User: The target is a winged helix-turn-helix transcriptional regulator from a Vulcanimicrobiota bacterium.

Target sequence: MFGTAGLDSIFSALGDPTRRRMVERLARGPLRISDVAAGFAMSQPAISKHVKILERSGLVRREVVGREHRLRLSPVAMESASSWIERQRGYWTAAFDRLDAYLKPASAKGRRKKWAPTS

Starting antibody Fv, with heavy and light chains each numbered sequentially: VH: QVQLVQSGAEVKKPGSSVKVSCKASGGSISDLAVSWVRQAPGQGLEWMGWIYPSSGITNYAQKFQGRVIITADESSNTAYMELNSLKSEDTAVYYCAKEVAVPDESDGDDGFAEVYIWGQGTMVTVSS VL: DIVLTQTPLSLPVSLGDQASISCRSSQSLLLLLFLNSLHWYLQKPGQSPKLLIYKVSNRLSGVPDRFSGSGSGTDFTLKISRVEAEDLGVYFCSQEGLNGPRTFGAGTKLELK

Advisor: Every structure and outcome here is predicted, and none is measured.

User: Say we engineer heavy D107S into the binder. Gain, loss, or no real change in binding?

Advisor: No real change is predicted. The starting antibody has no reliable pose on the target, so the role of this CDR-H3 aspartate is unclear. The neutral serine finds no lasting contact. The starting sequence remains the working design.

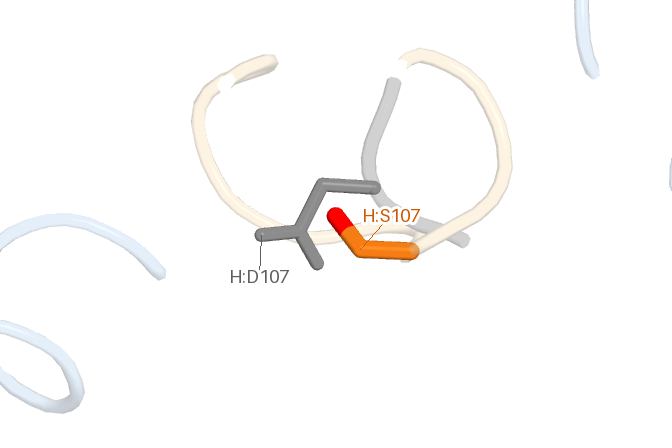
Heavy D107S, with the old binder laid onto the new pose, shows the old side chain in gray and the new in orange, while target residues, blue in close-ups, are too distant to draw. Dashes in these pictures mark polar contacts in a single prediction; the discussion ignores those that don't recur across predictions.

User: What would you expect heavy Y52V to do to the strength of binding?

Advisor: Probably weaken it. Valine removes an aromatic ring and a hydrogen-bonding hydroxyl from CDR-H2. Either could matter, but neither version docks convincingly, so no particular contact can be blamed. Heavy Y52 stays.

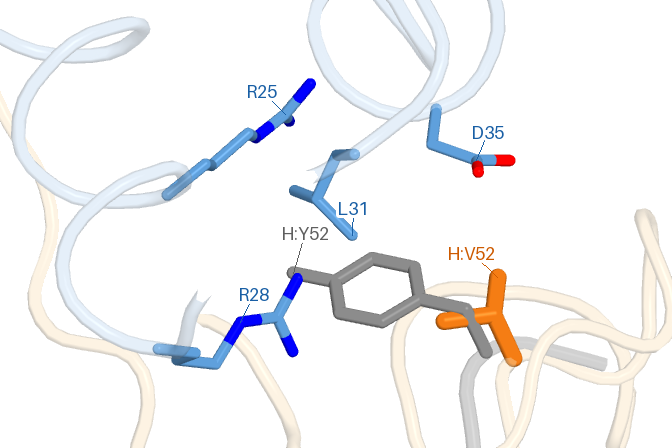
Heavy Y52V is shown with target R25, R28, L31 and D35.

User: With heavy E114Y + light N99Y, would the binder hold the target more firmly?

Advisor: No, less firmly, according to the prediction. Bulky tyrosines replace an acid in CDR-H3 and a small amide in CDR-L3. There is no dependable pose before or after to explain the loss, and neither change is kept.

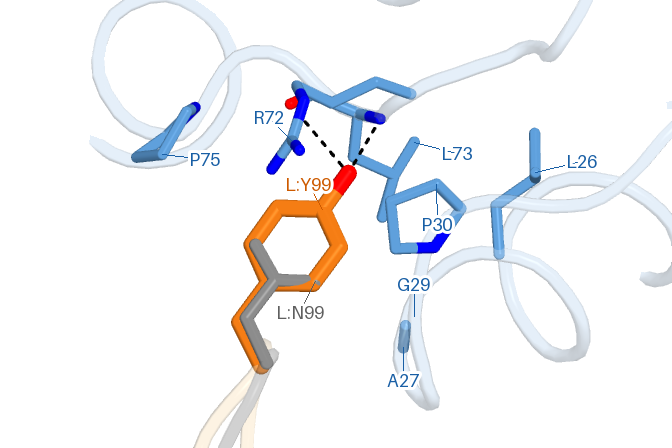
Light N99Y is shown with nearby target residues, including A27, P30, L73 and P75.

User: What consequence does heavy L32M + heavy S55P have for binding?

Advisor: Predicted binding becomes weaker. Methionine makes a CDR-H1 side chain more flexible, while proline removes a hydroxyl and constrains the CDR-H2 backbone. Placement on the target remains uncertain, leaving the cause open. The working design is unchanged.

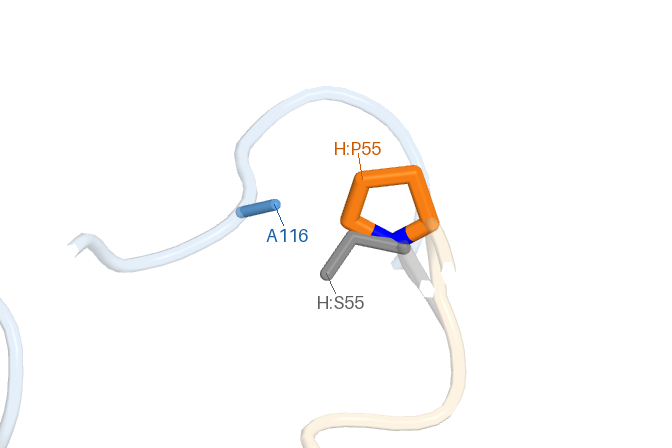
Heavy S55P is shown with target A116, the old binder laid onto the new pose.

User: Imagine a version that differs from the working design only by heavy E114D + light L33F. How would its affinity compare?

Advisor: Its predicted affinity is higher, and the antibody now settles into a credible pose. Heavy D114 in CDR-H3 forms salt bridges with target R21, R25 and R28, which line one face of a helix. Light F33 in CDR-L1 rests against target F11 and I85.

Aspartate keeps the charge of glutamate on a shorter side chain, which may fit the arginines better, while phenylalanine offers a broad surface to hydrophobic neighbors. Either change could be responsible, and both enter the working design.

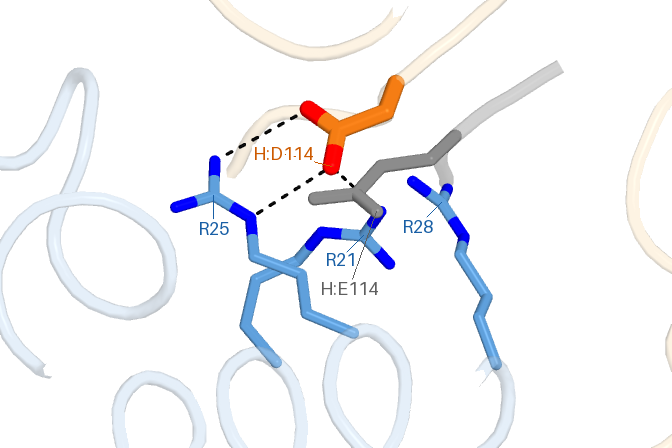
Heavy E114D is shown with target R21, R25 and R28.

User: Estimate whether heavy Y52V + heavy S54E improves, impairs, or maintains binding.

Advisor: It likely impairs binding severely. In the working design, heavy Y52 hydrogen-bonds to target R28 and lies against target L31, while heavy S54 hydrogen-bonds to target D35. With both CDR-H2 changes, the pose becomes unreliable.

Valine cannot supply the tyrosine's hydrogen bond, and it also fares worse on its own in the starting antibody. Glutamate may add to the damage by bringing a negative charge near target D35. Both changes are dropped.

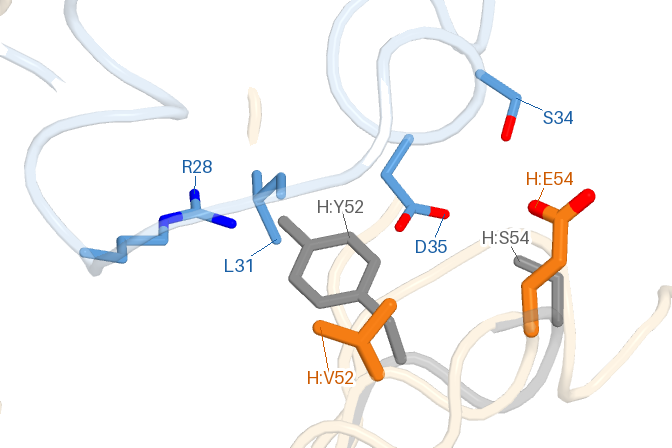
Heavy Y52V + heavy S54E is laid onto the earlier pose, beside target R28, L31, S34 and D35.

User: Say we put heavy N59D into the binder. Gain, loss, or no real change?

Advisor: A predicted loss. Heavy N59 in CDR-H2 has no consistent target contact, yet with the similarly sized, negatively charged aspartate the antibody no longer docks convincingly. Direct contacts do not explain this. The asparagine stays.

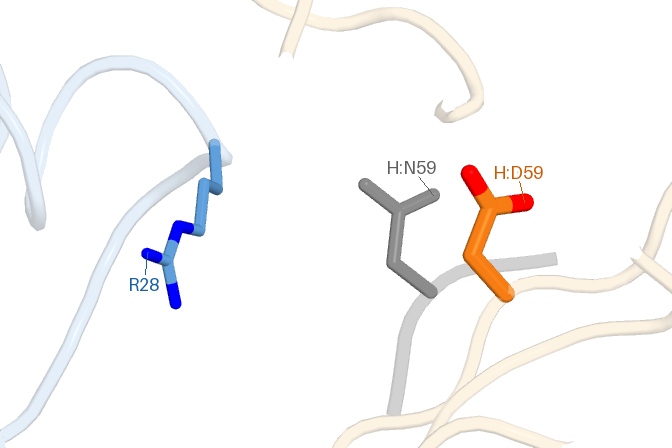
Heavy N59D is shown with target R28.

User: What would you expect light G97M to do to binding strength, if anything?

Advisor: Probably nothing. Glycine and methionine at this CDR-L3 position both just graze target A27. Elsewhere, light L98 gains packing against target L73, and light R102 loses its proximity to the like-charged target R28, but heavy F112 loses packing against target R25. These shifts may offset one another. The change is not carried forward.

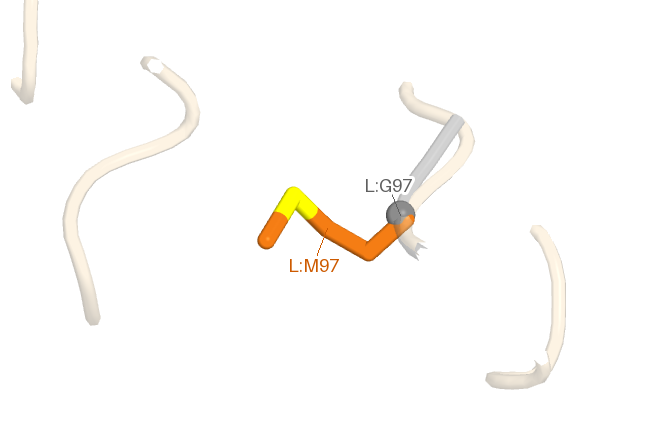
Light G97M is shown with no target residue close enough to draw.

User: With light F34L + light L35D, would the binder hold on more firmly?

Advisor: No, it is expected to hold less firmly. In CDR-L1, light F34 sits against target L14 and R20, and light L35 against target E24. The altered antibody has no trustworthy pose. Leucine may cover less surface than the ring, and aspartate may be repelled by target E24, though their effects cannot be separated. Neither is kept.

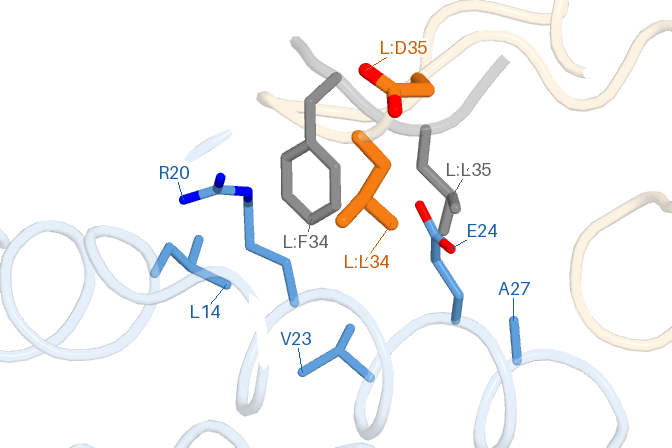
Light F34L + light L35D is shown with target L14, R20, V23, E24 and A27.

User: What consequence does heavy D31G + heavy A101I have for binding?

Advisor: Modelled binding becomes stronger. Neither original residue holds a steady contact. Now heavy G31 in CDR-H1 brushes target D35 and A38, and heavy I101 in CDR-H3 packs against target G39, although heavy F112 loses its packing with target R25 and G39.

Isoleucine may reach the exposed backbone of the target's glycine better than alanine does, and removing the aspartate may ease repulsion from target D35. The gain belongs to the pair, and both join the working design.

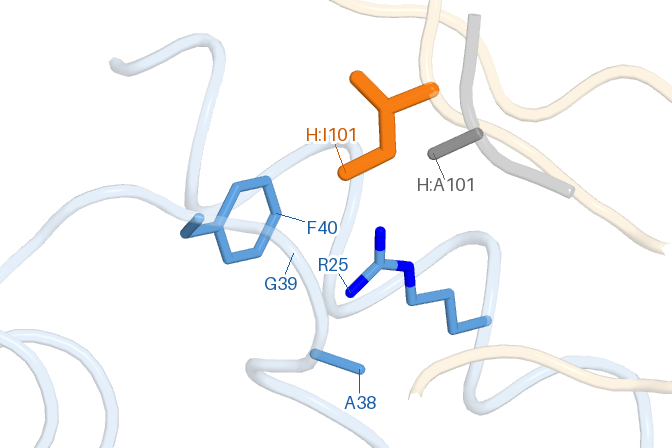
Heavy A101I is shown with target R25, A38, G39 and F40.

User: Imagine the working design with only light R102W added. How would its affinity compare?

Advisor: Computed affinity is higher. Neither arginine nor tryptophan at this CDR-L3 position keeps a contact with the target, so the effect appears indirect. In CDR-H3, heavy G108 gains a backbone hydrogen bond to target R20, and heavy D110 gains packing against target P17 and R21. Heavy F112 loses its backbone hydrogen bond to target R21, and light K55 no longer sits close to that like-charged arginine.

Tryptophan may reposition the neighboring loops, and shedding a positive charge may suit this arginine-rich site. The working design takes up the change.

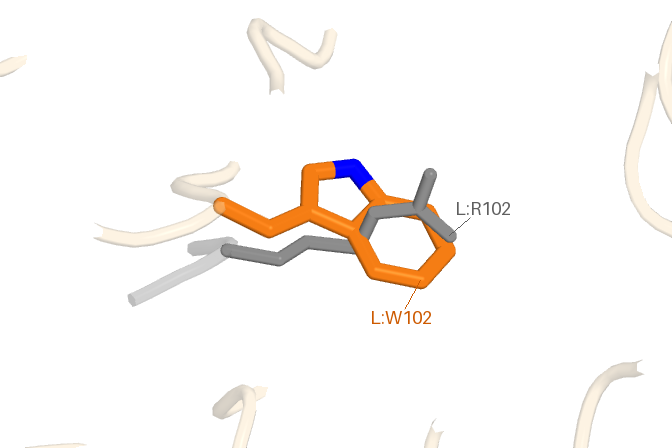
Light R102W is shown without target residues, as none lies near enough.

User: Estimate whether heavy D107S + light L98F improves, impairs, or maintains binding.

Advisor: It likely maintains it. Heavy position 107 has no stable contact with either side chain. In CDR-L3, light L98 only skims target A27, whereas the larger phenylalanine lies against target A27, L73 and P75. However, the backbone hydrogen bond between heavy G108 and target R20 disappears, perhaps cancelling the extra packing. The working design stays as it is.

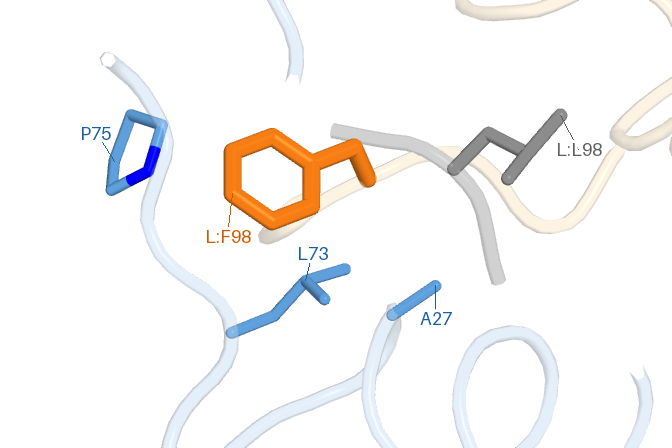
Light L98F is shown with target A27, L73 and P75.

User: Say we engineer in heavy D114E + light F33L. Gain, loss, or no real change?

Advisor: A large predicted loss, on restoring these two starting residues. The local contacts hardly explain it. Heavy E114 retains the aspartate's salt bridges to target R21 and R25 and adds packing against the former. Light L33 meets target I85, whereas light F33 has no steady contact in the current working design.

The losses lie elsewhere: heavy L32 stops packing against target R25 and A38, and heavy D110 against target P17. The longer glutamate may shift the surrounding loops as it reaches the arginines, but the light-chain change could also contribute. Heavy D114 and light F33 stay.

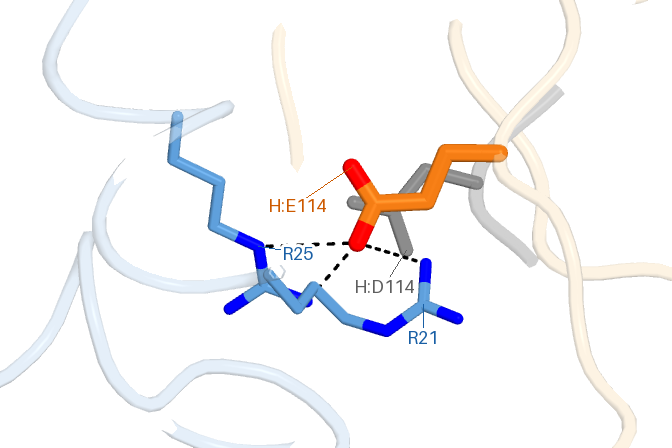
Heavy D114E is shown with target R21 and R25.

User: What would you expect heavy D114G + light L31G to do to binding strength?

Advisor: Probably weaken it greatly. Heavy D114 pairs with target R21 and R25, and light L31 in CDR-L1 makes a backbone hydrogen bond to target S82. With the two glycines, no convincing pose emerges. Losing the acid is a plausible cause. Glycine can still form backbone hydrogen bonds, but its flexibility may loosen either loop. Both changes are discarded.

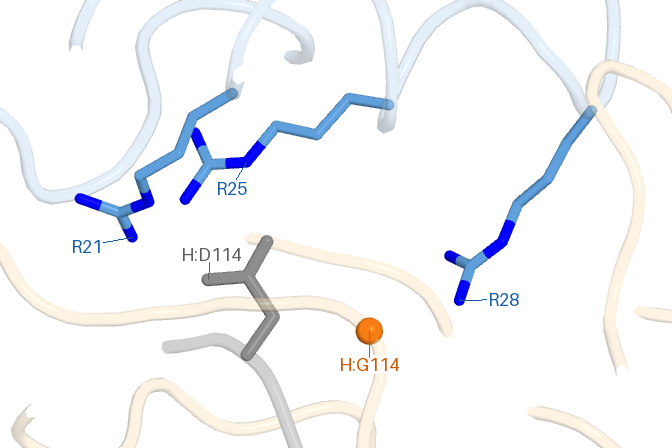
Heavy D114G is laid onto the earlier pose, beside target R21, R25 and R28.

User: With light F34H + light K55D, would the binder hold the target more firmly?

Advisor: No, far less firmly in the prediction. Light F34 presses against target E24, and light K55 in CDR-L2 forms a salt bridge with it. Histidine makes only glancing contact there, while aspartate gives up the bridge and scarcely reaches target R21. Heavy G108 also loses its bond to target R20, and heavy D110 its packing against target P17 and R21, although heavy F112 regains its backbone bond to target R21.

Reversing the charge near target E24 plausibly hurts, as may the reduced ring packing. Neither change is kept.

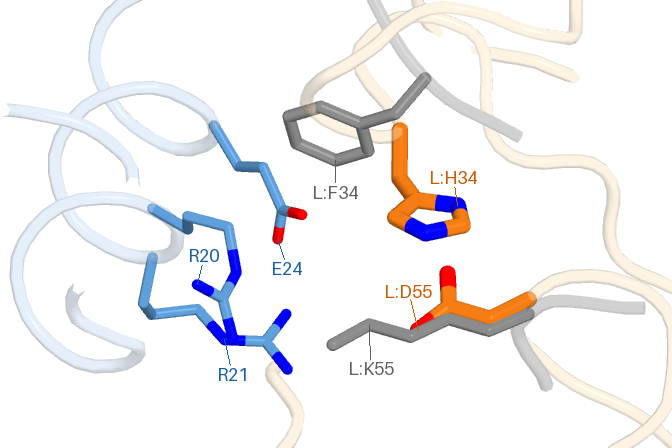
Light F34H + light K55D is shown with target R20, R21 and E24.

User: Which design is best overall, and what does this target want from a binder?

Advisor: The best carries heavy D31G + heavy A101I + heavy E114D + light L33F + light R102W. Its predicted binding is far better than that of the start, with moderate confidence in the modelled interface.

Its sequence is: VH: QVQLVQSGAEVKKPGSSVKVSCKASGGSISGLAVSWVRQAPGQGLEWMGWIYPSSGITNYAQKFQGRVIITADESSNTAYMELNSLKSEDTAVYYCAKEVIVPDESDGDDGFADVYIWGQGTMVTVSS VL: DIVLTQTPLSLPVSLGDQASISCRSSQSLLLLFFLNSLHWYLQKPGQSPKLLIYKVSNRLSGVPDRFSGSGSGTDFTLKISRVEAEDLGVYFCSQEGLNGPWTFGAGTKLELK

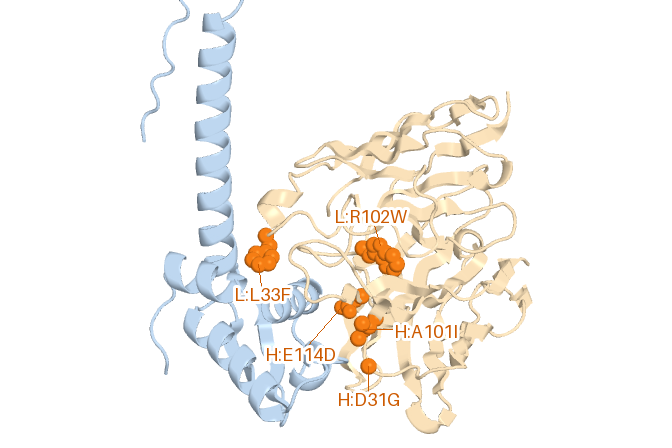
The whole final complex shows the target in pale blue and the binder in pale orange, with side chains that differ from the start as orange spheres.

The predictions favor well-placed acids facing the target's arginine-rich helix. Heavy D114 bridges to target R21 and R25, heavy D110 to target R21, and heavy E99 and light E96 to target R28. Aromatic residues also surround target R28, with heavy W50 packing against it and heavy Y52 and Y116 supplying hydrogen bonds. Target E24 is the acidic exception, met by the positive light K55 and the ring of light F34.

Around this center, they favor hydrophobic side chains: heavy L32 against target R25 and A38, heavy I57 against target L31 and R70, and heavy I101 against target G39. The small, polar heavy S55 hydrogen-bonds to target D35, while heavy G108 and light L31 make backbone bonds to target R20 and S82, respectively. Tryptophan is preferred to arginine at light 102 despite having no steady contact, and it is the only gain traced to a single change.

The predictions disfavor valine at heavy 52 and aspartate at heavy 59. Paired changes also suggest avoiding a longer or missing side chain at heavy 114, and new acids near target E24 or D35. Negative charge appears useful where it meets an arginine, and extra CDR-L3 packing near target L73 brings no predicted gain in designs that lose contacts elsewhere.